# Side-chain replacements in a nanobody against a fungal protein

The target is a ribosomal protein/NADH dehydrogenase domain-containing protein from fungi.

Target sequence: MSTKYAFNKGLREVRFLFCQSSEQSAAVRSFITRAYPTMKRNNPSIPILIREAAGTQPKIYARYERGTEKSHSLEGLTDKQIEDTVTGLVQ

Starting nanobody, numbered sequentially along the chain: QLQLVESGGGLVQAGGSLRLSCTASGSILDAGWFRQGPGKEREFVAYISRSGTTTYYADSVKGRFTISRDNAKNTLYLQMNSLKSEDTAVYYCAALGRRGGNLYQVWGKGTRVTVSS

Structure prediction before any mutation:
């Protein structure tokens, strides 16, 4: 079934921000590595940006219609907790 | 443009072993293996961090498969032991590459593994 990670219709952009090499961001990189293909396939028109930011805490941003933006820290979360957080933010 | 090429697939009896390789045309960051069985959606198999110190496996392969890497050779490996018929699939490697301040996921074309009973 291809409905996993079906994004909210008002969602316009998702951005992940993290350090590409730190062990603090390894769970975020694990989640992205395994889940990005499905997220992009199921939401081809929504940009999913993966931005590196040395020395910063891992974070996700979701931008919605009319310029509203929400964000959530991913620091300290496991791969599964990150999936739950992302799901809550983008659905 | 970063390219990934898998090799090492083939026909093997249940209980047997295979080692897959994935050679990249340049440096790769975090990487993983995926597979797509007949009539199934592509599923995650294994992940390895850039340094090789963090790994993560799908429950269906834990204890049987081992992901590793040799960064000097830009090569990713999947050691598959105790193979079962349900492991029959096309196996793909995927990796994060960097372009400026952005990361991109890149895929190989796949290598076929068939496990006979």

All structures and outcomes here are computed predictions, and none rests on a binding measurement.

## Round 1: Y to I at position 47, S to D at position 51

Binder Y47 rests against target R29, S30 and T33, while binder S51 has no stable contact. The pair is predicted to be harmful, so the start remains the working design. No reliable pose emerges to explain why.

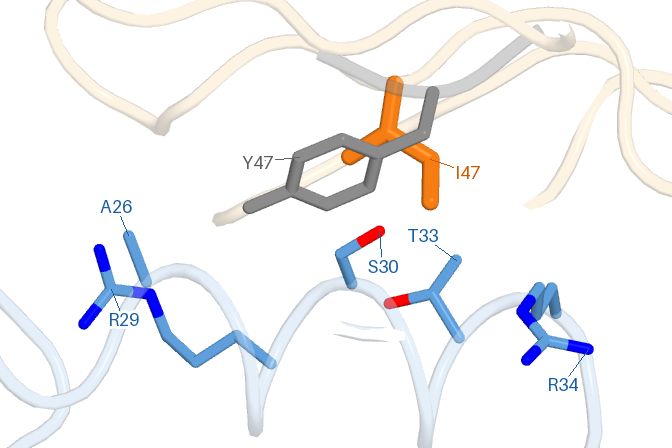
Y to I at position 47 near target R29, S30 and T33, with the old side chain gray, the new orange and target residues blue. Each close-up shows one of several predicted models, with close polar atoms joined by dashes; some don't hold up in repeat predictions, and the text doesn't count them.

## Round 2: L to V at position 103, Q to F at position 105

Binder L103 touches target F18 and I50, pairing backbones with I50. Binder Q105 hydrogen-bonds to the target's T33 backbone and touches its Y36 and P37. Predicted to be helpful, both replacements enter the working design. V103 keeps the backbone bond, and F105 covers target T33, Y36 and P37, a helical patch that probably suits an aromatic ring.

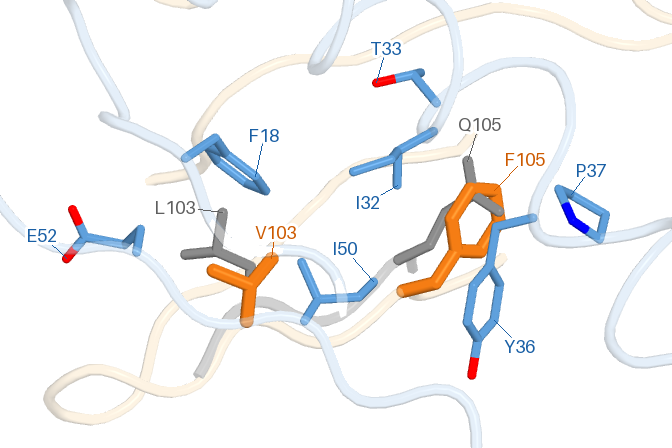
L to V at position 103 and Q to F at position 105, near target Y36, P37 and I50.

## Round 3: Y to A at position 47, V to Y at position 103

Binder Y47 meets target R29, S30 and T33, and binder V103 meets target I50 and E52. This round is predicted to be harmful. A47 retains only target T33, while Y103 adds hydrogen bonds to target Q20 and E52. Lost packing or a crowded tyrosine may outweigh those bonds.

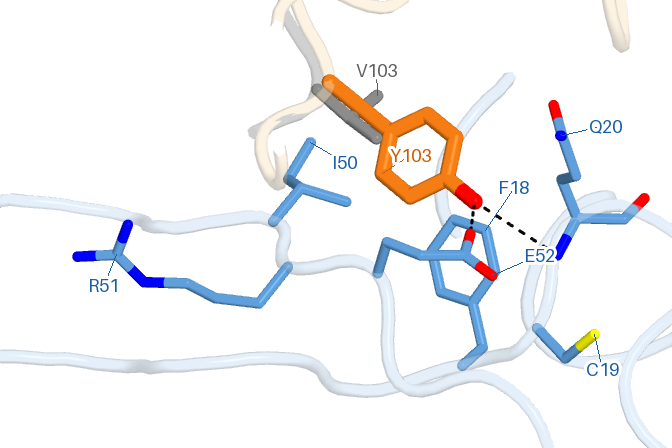
V to Y at position 103, near target F18, Q20 and E52.

## Round 4: A to V at position 31, Y to M at position 47

Binder A31 grazes target T33, part of the patch under binder Y47. Together the replacements are predicted to be harmful. V31 finds no lasting partner, M47 loses target R29, and binder R50 loses a hydrogen bond to target Q20. Any of these could contribute.

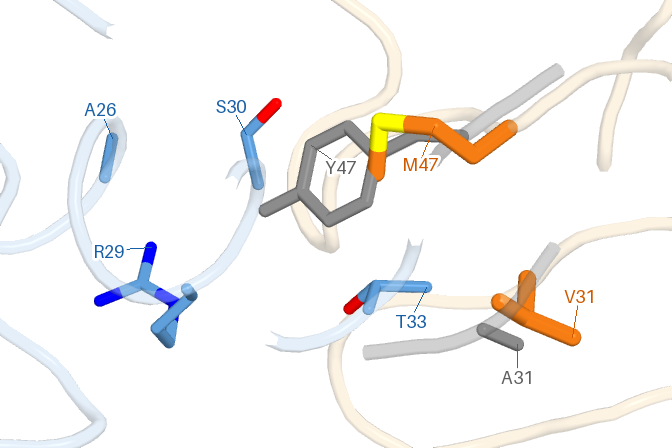
A to V at position 31 and Y to M at position 47, near target R29 and T33.

## Round 5: R to L at position 50, Y to E at position 104

Binder R50 hydrogen-bonds to target Q20, while binder Y104 lacks a steady partner. The combination is predicted to be helpful and is carried forward. L50 only brushes target Q20, which binder L29 now lies against, and E104 makes no stable contact. The contacts leave the gain largely unexplained.

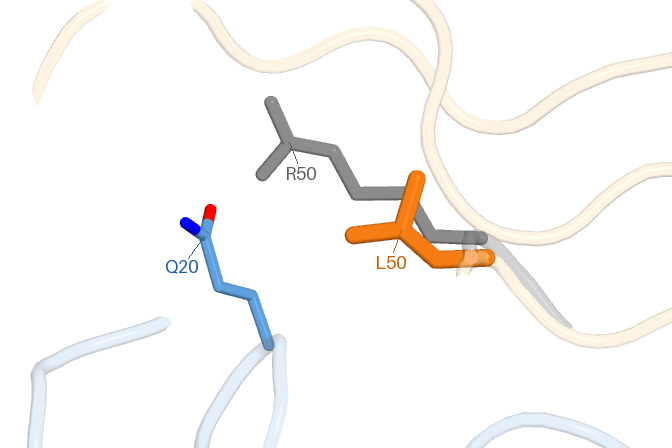
R to L at position 50, beside target Q20.

## Round 6: L to R at position 50, V to L at position 103

Binder L50 skims target Q20, and binder V103 holds target I50. Restoring the starting residues is predicted to be harmful, although R50 forms a salt bridge with target E52 and L103 reaches target F18. Stripping water from arginine may cost more than the bridge returns.

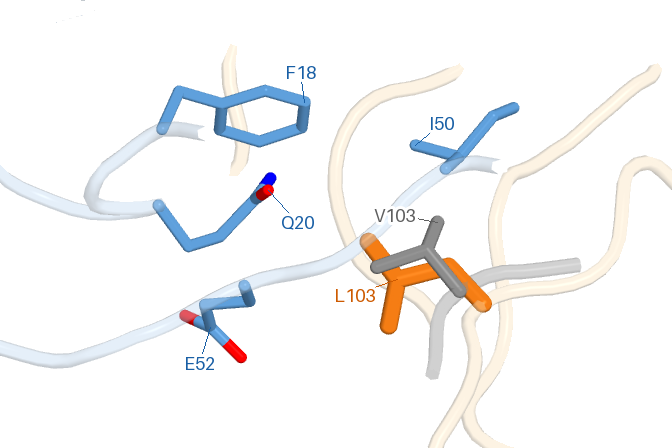
V to L at position 103, near target F18 and I50.

## Round 7: Y to F at position 47, V to Y at position 103

Binder Y47 now touches target S30 and T33, and binder V103 touches target I50. The predicted effect is very harmful. F47 adds target R29, and Y103 spreads across target F18, Q20 and I50 to E52. As in round 3, tyrosine may be too bulky here, though neither round isolates it.

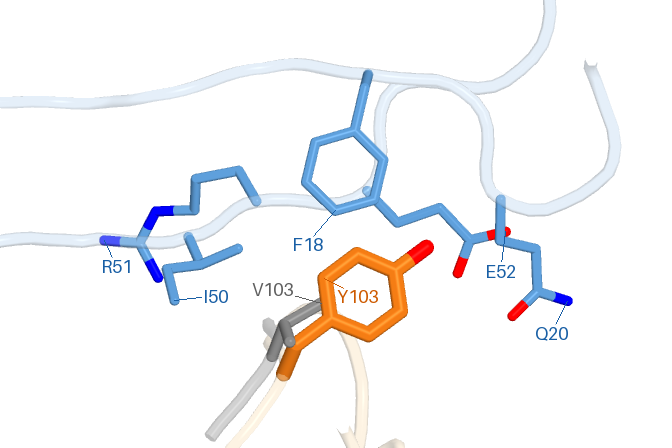
V to Y at position 103, among target F18, I50 and E52.

## Round 8: Y to L at position 47, G to R at position 100

Binder Y47 covers target S30 and T33, while binder G100 grazes target E52. These replacements are predicted to be harmless but bring no clear gain, so the working design stands. L47 keeps both contacts and adds target R34, suggesting the ring is dispensable. R100 has no consistent partner.

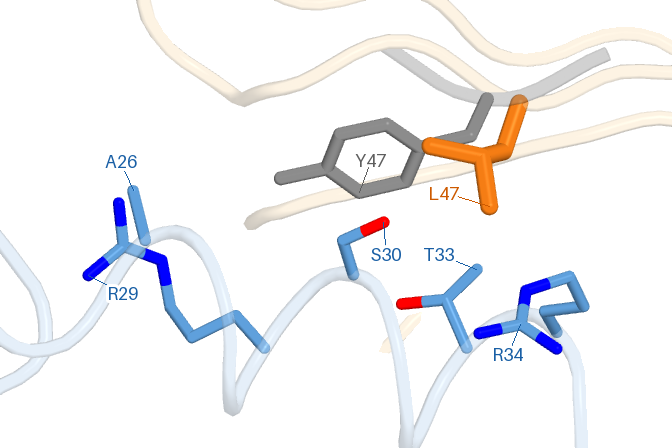
Y to L at position 47, near target S30, T33 and R34.

## Round 9: R to A at position 99, F to K at position 105

Binder R99 has no stable contact, whereas binder F105 lies over target T33, Y36 and P37. The change is predicted to be severely harmful, and no dependable pose results. A charged lysine plausibly suits this largely nonpolar patch poorly.

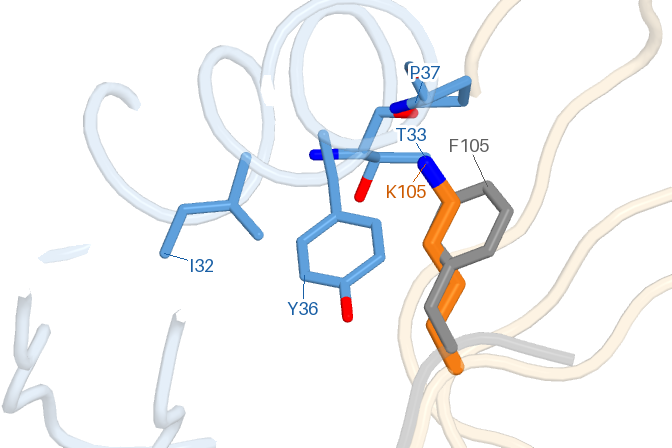
F to K at position 105, laid onto the earlier design's pose near target Y36 and P37.

## Round 10: Y to T at position 47, F to T at position 105

The two binder rings together cover target S30, T33, Y36 and P37. Replacing both is predicted to be very harmful. The pose becomes uncertain, perhaps because threonines are too small to span this helical face.

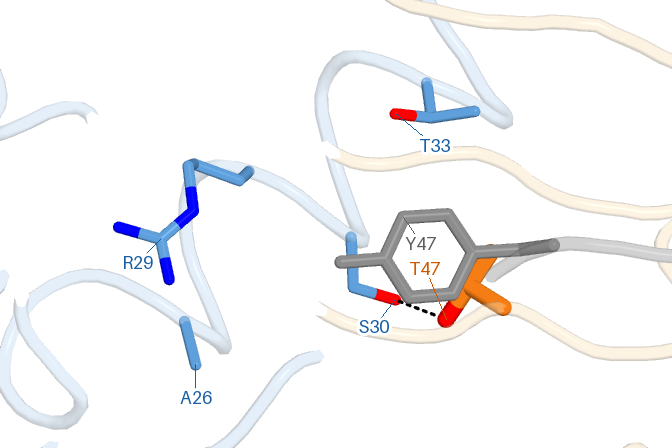
Y to T at position 47, near target S30 and T33.

## Round 11: Y to Q at position 47, T to H at position 53

Binder Y47 sits on target S30 and T33, and binder T53 has no steady partner. Predicted to be harmless, this roughly neutral pair is not adopted. Q47 keeps both contacts and hydrogen-bonds to target S30, which may offset losing the ring. H53 remains unengaged.

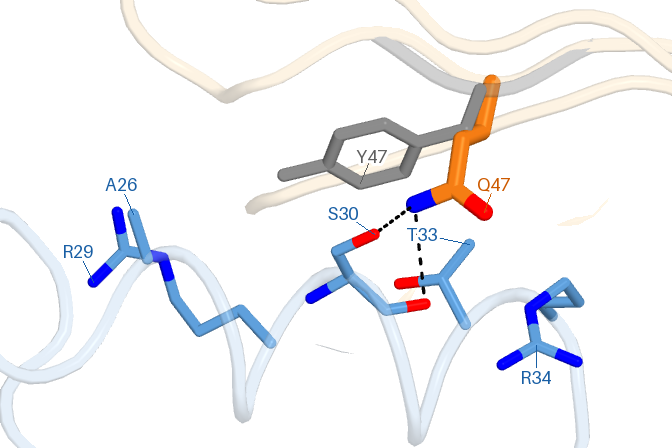
Y to Q at position 47, beside target S30 and T33.

## Round 12: V to L at position 103, F to L at position 105

Binder V103 contacts target I50, and binder F105 contacts target T33, Y36 and P37. The two leucines are predicted to be harmful. L103 gains target F18 and E52, but L105 loses target T33 and may cover the patch less well than a flat ring.

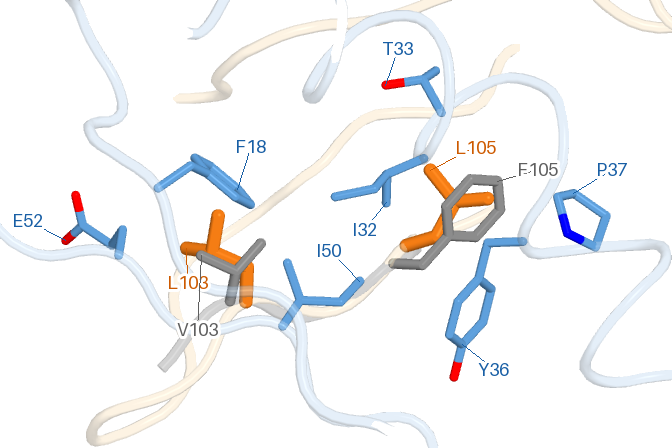
V to L at position 103 and F to L at position 105, near target F18, Y36 and I50.

## Round 13: Y to H at position 56, F to S at position 105

Binder Y56 leans on target S30, and binder F105 on target T33, Y36 and P37. This pair is predicted to be strongly harmful and gives no trustworthy pose. Lost nonpolar bulk at position 105 is a likely contributor.

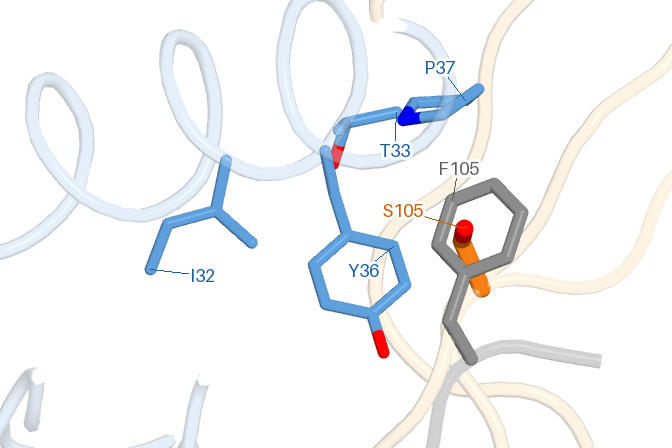
F to S at position 105, near target T33, Y36 and P37.

## Round 14: L to S at position 29, D to N at position 30

Binder L29 touches target Q20, and binder D30 forms a salt bridge with target R29. A very harmful effect is predicted. Each new residue hydrogen-bonds to its predecessor's partner, apparently a poor exchange for packing and charge pairing.

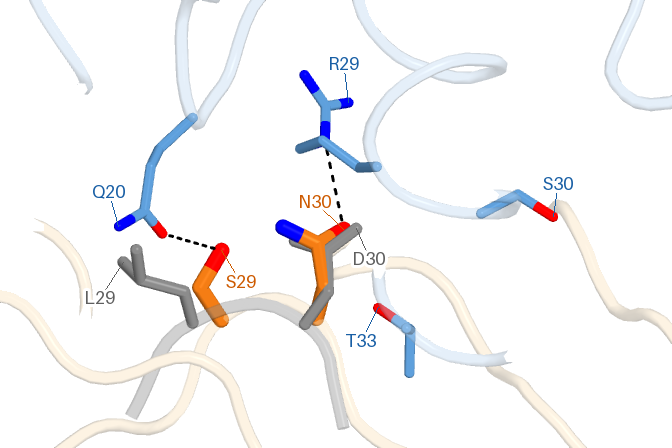
L to S at position 29 and D to N at position 30, near target Q20 and R29.

## Round 15: L to F at position 96, V to L at position 103

Binder L96 scarcely reaches target R29, I32 and T33, while binder V103 holds target I50. The pair is predicted to be helpful and joins the working design. F96 nestles against target I32, T33, Y36 and I50, and L103 regains target F18. Since L103 also appears in two unfavorable rounds, the ring filling a nonpolar gap is the likelier cause, though it is never tested alone.

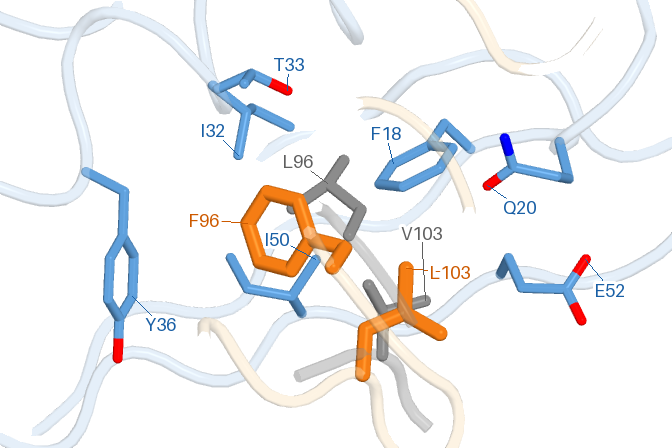
L to F at position 96 and V to L at position 103, near target F18, I32, Y36 and I50.

## Round 16: Y to W at position 47, F to E at position 105

Binder Y47 meets target R29, S30 and T33, and binder F105 meets target Y36 and P37. These replacements are predicted to be highly harmful. The nanobody adopts a different pose, with W47 against target Y36 and K40, and E105 salt-bridged to that lysine. Added bulk or charge may disfavor the previous fit.

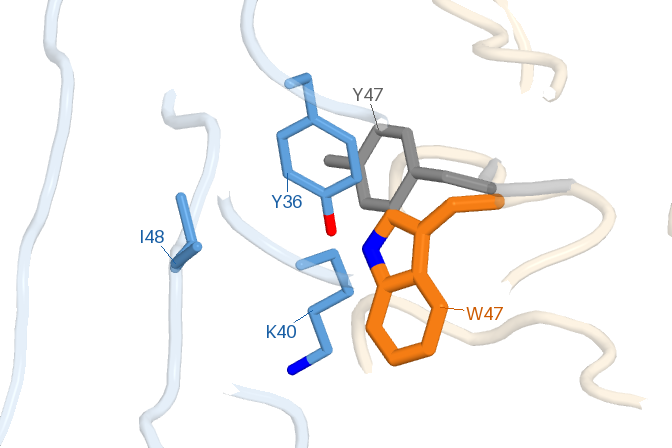
Y to W at position 47 near target Y36 and K40, with the old binder laid onto the new pose.

## Round 17: L to K at position 29, N to L at position 102

Binder L29 rests on target Q20, and binder N102 hydrogen-bonds to target R51. The result is predicted to be harmful. K29 bonds to target Q20 and E52, and L102 touches target L49 and R51. These gains may not repay the lost hydrogen bonds from binder N102 to target R51 and binder D30 to target Q20.

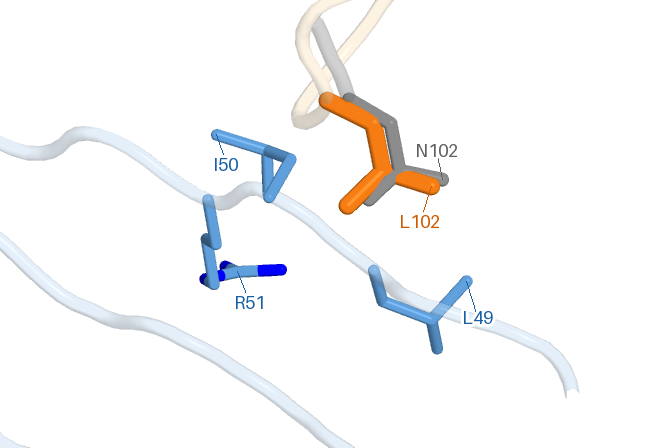
N to L at position 102, near target L49 and R51.

## The final design

The best design comes from round 15 and is predicted to be far better than the start. It carries L50, F96, E104 and F105, with position 103 back at leucine.

Final sequence: QLQLVESGGGLVQAGGSLRLSCTASGSILDAGWFRQGPGKEREFVAYISLSGTTTYYADSVKGRFTISRDNAKNTLYLQMNSLKSEDTAVYYCAAFGRRGGNLEFVWGKGTRVTVSS

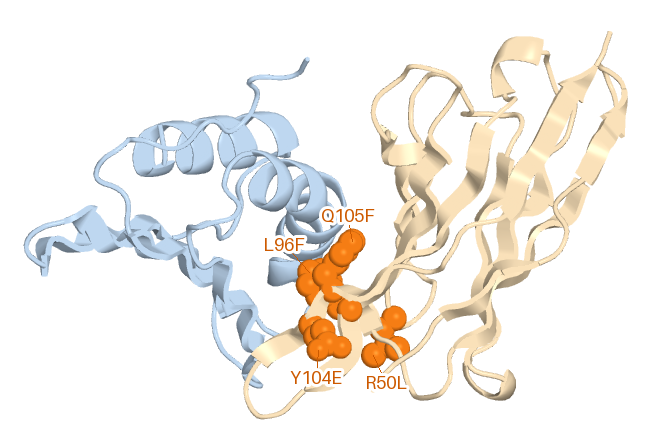
The whole final complex, with the target pale blue, the binder pale orange and side chains that differ from the start as orange spheres.

## What this target wants

The predictions favor phenylalanines at binder positions 96 and 105, covering target I32, T33, Y36, P37 and I50. They also favor leucine or valine at binder position 103, whose backbone pairs with target I50.

Around this core, the preferred design keeps binder L29 against target Q20, acidic D30 against target R29 and polar N102 against target R51. Binder position 47 appears to accept tyrosine, leucine or glutamine over target S30 and T33.

The predictions argue against small or charged residues at binder position 105, tyrosine at 103, and giving up L29 and D30 together. Because every round pairs two replacements, each single-position preference remains an inference.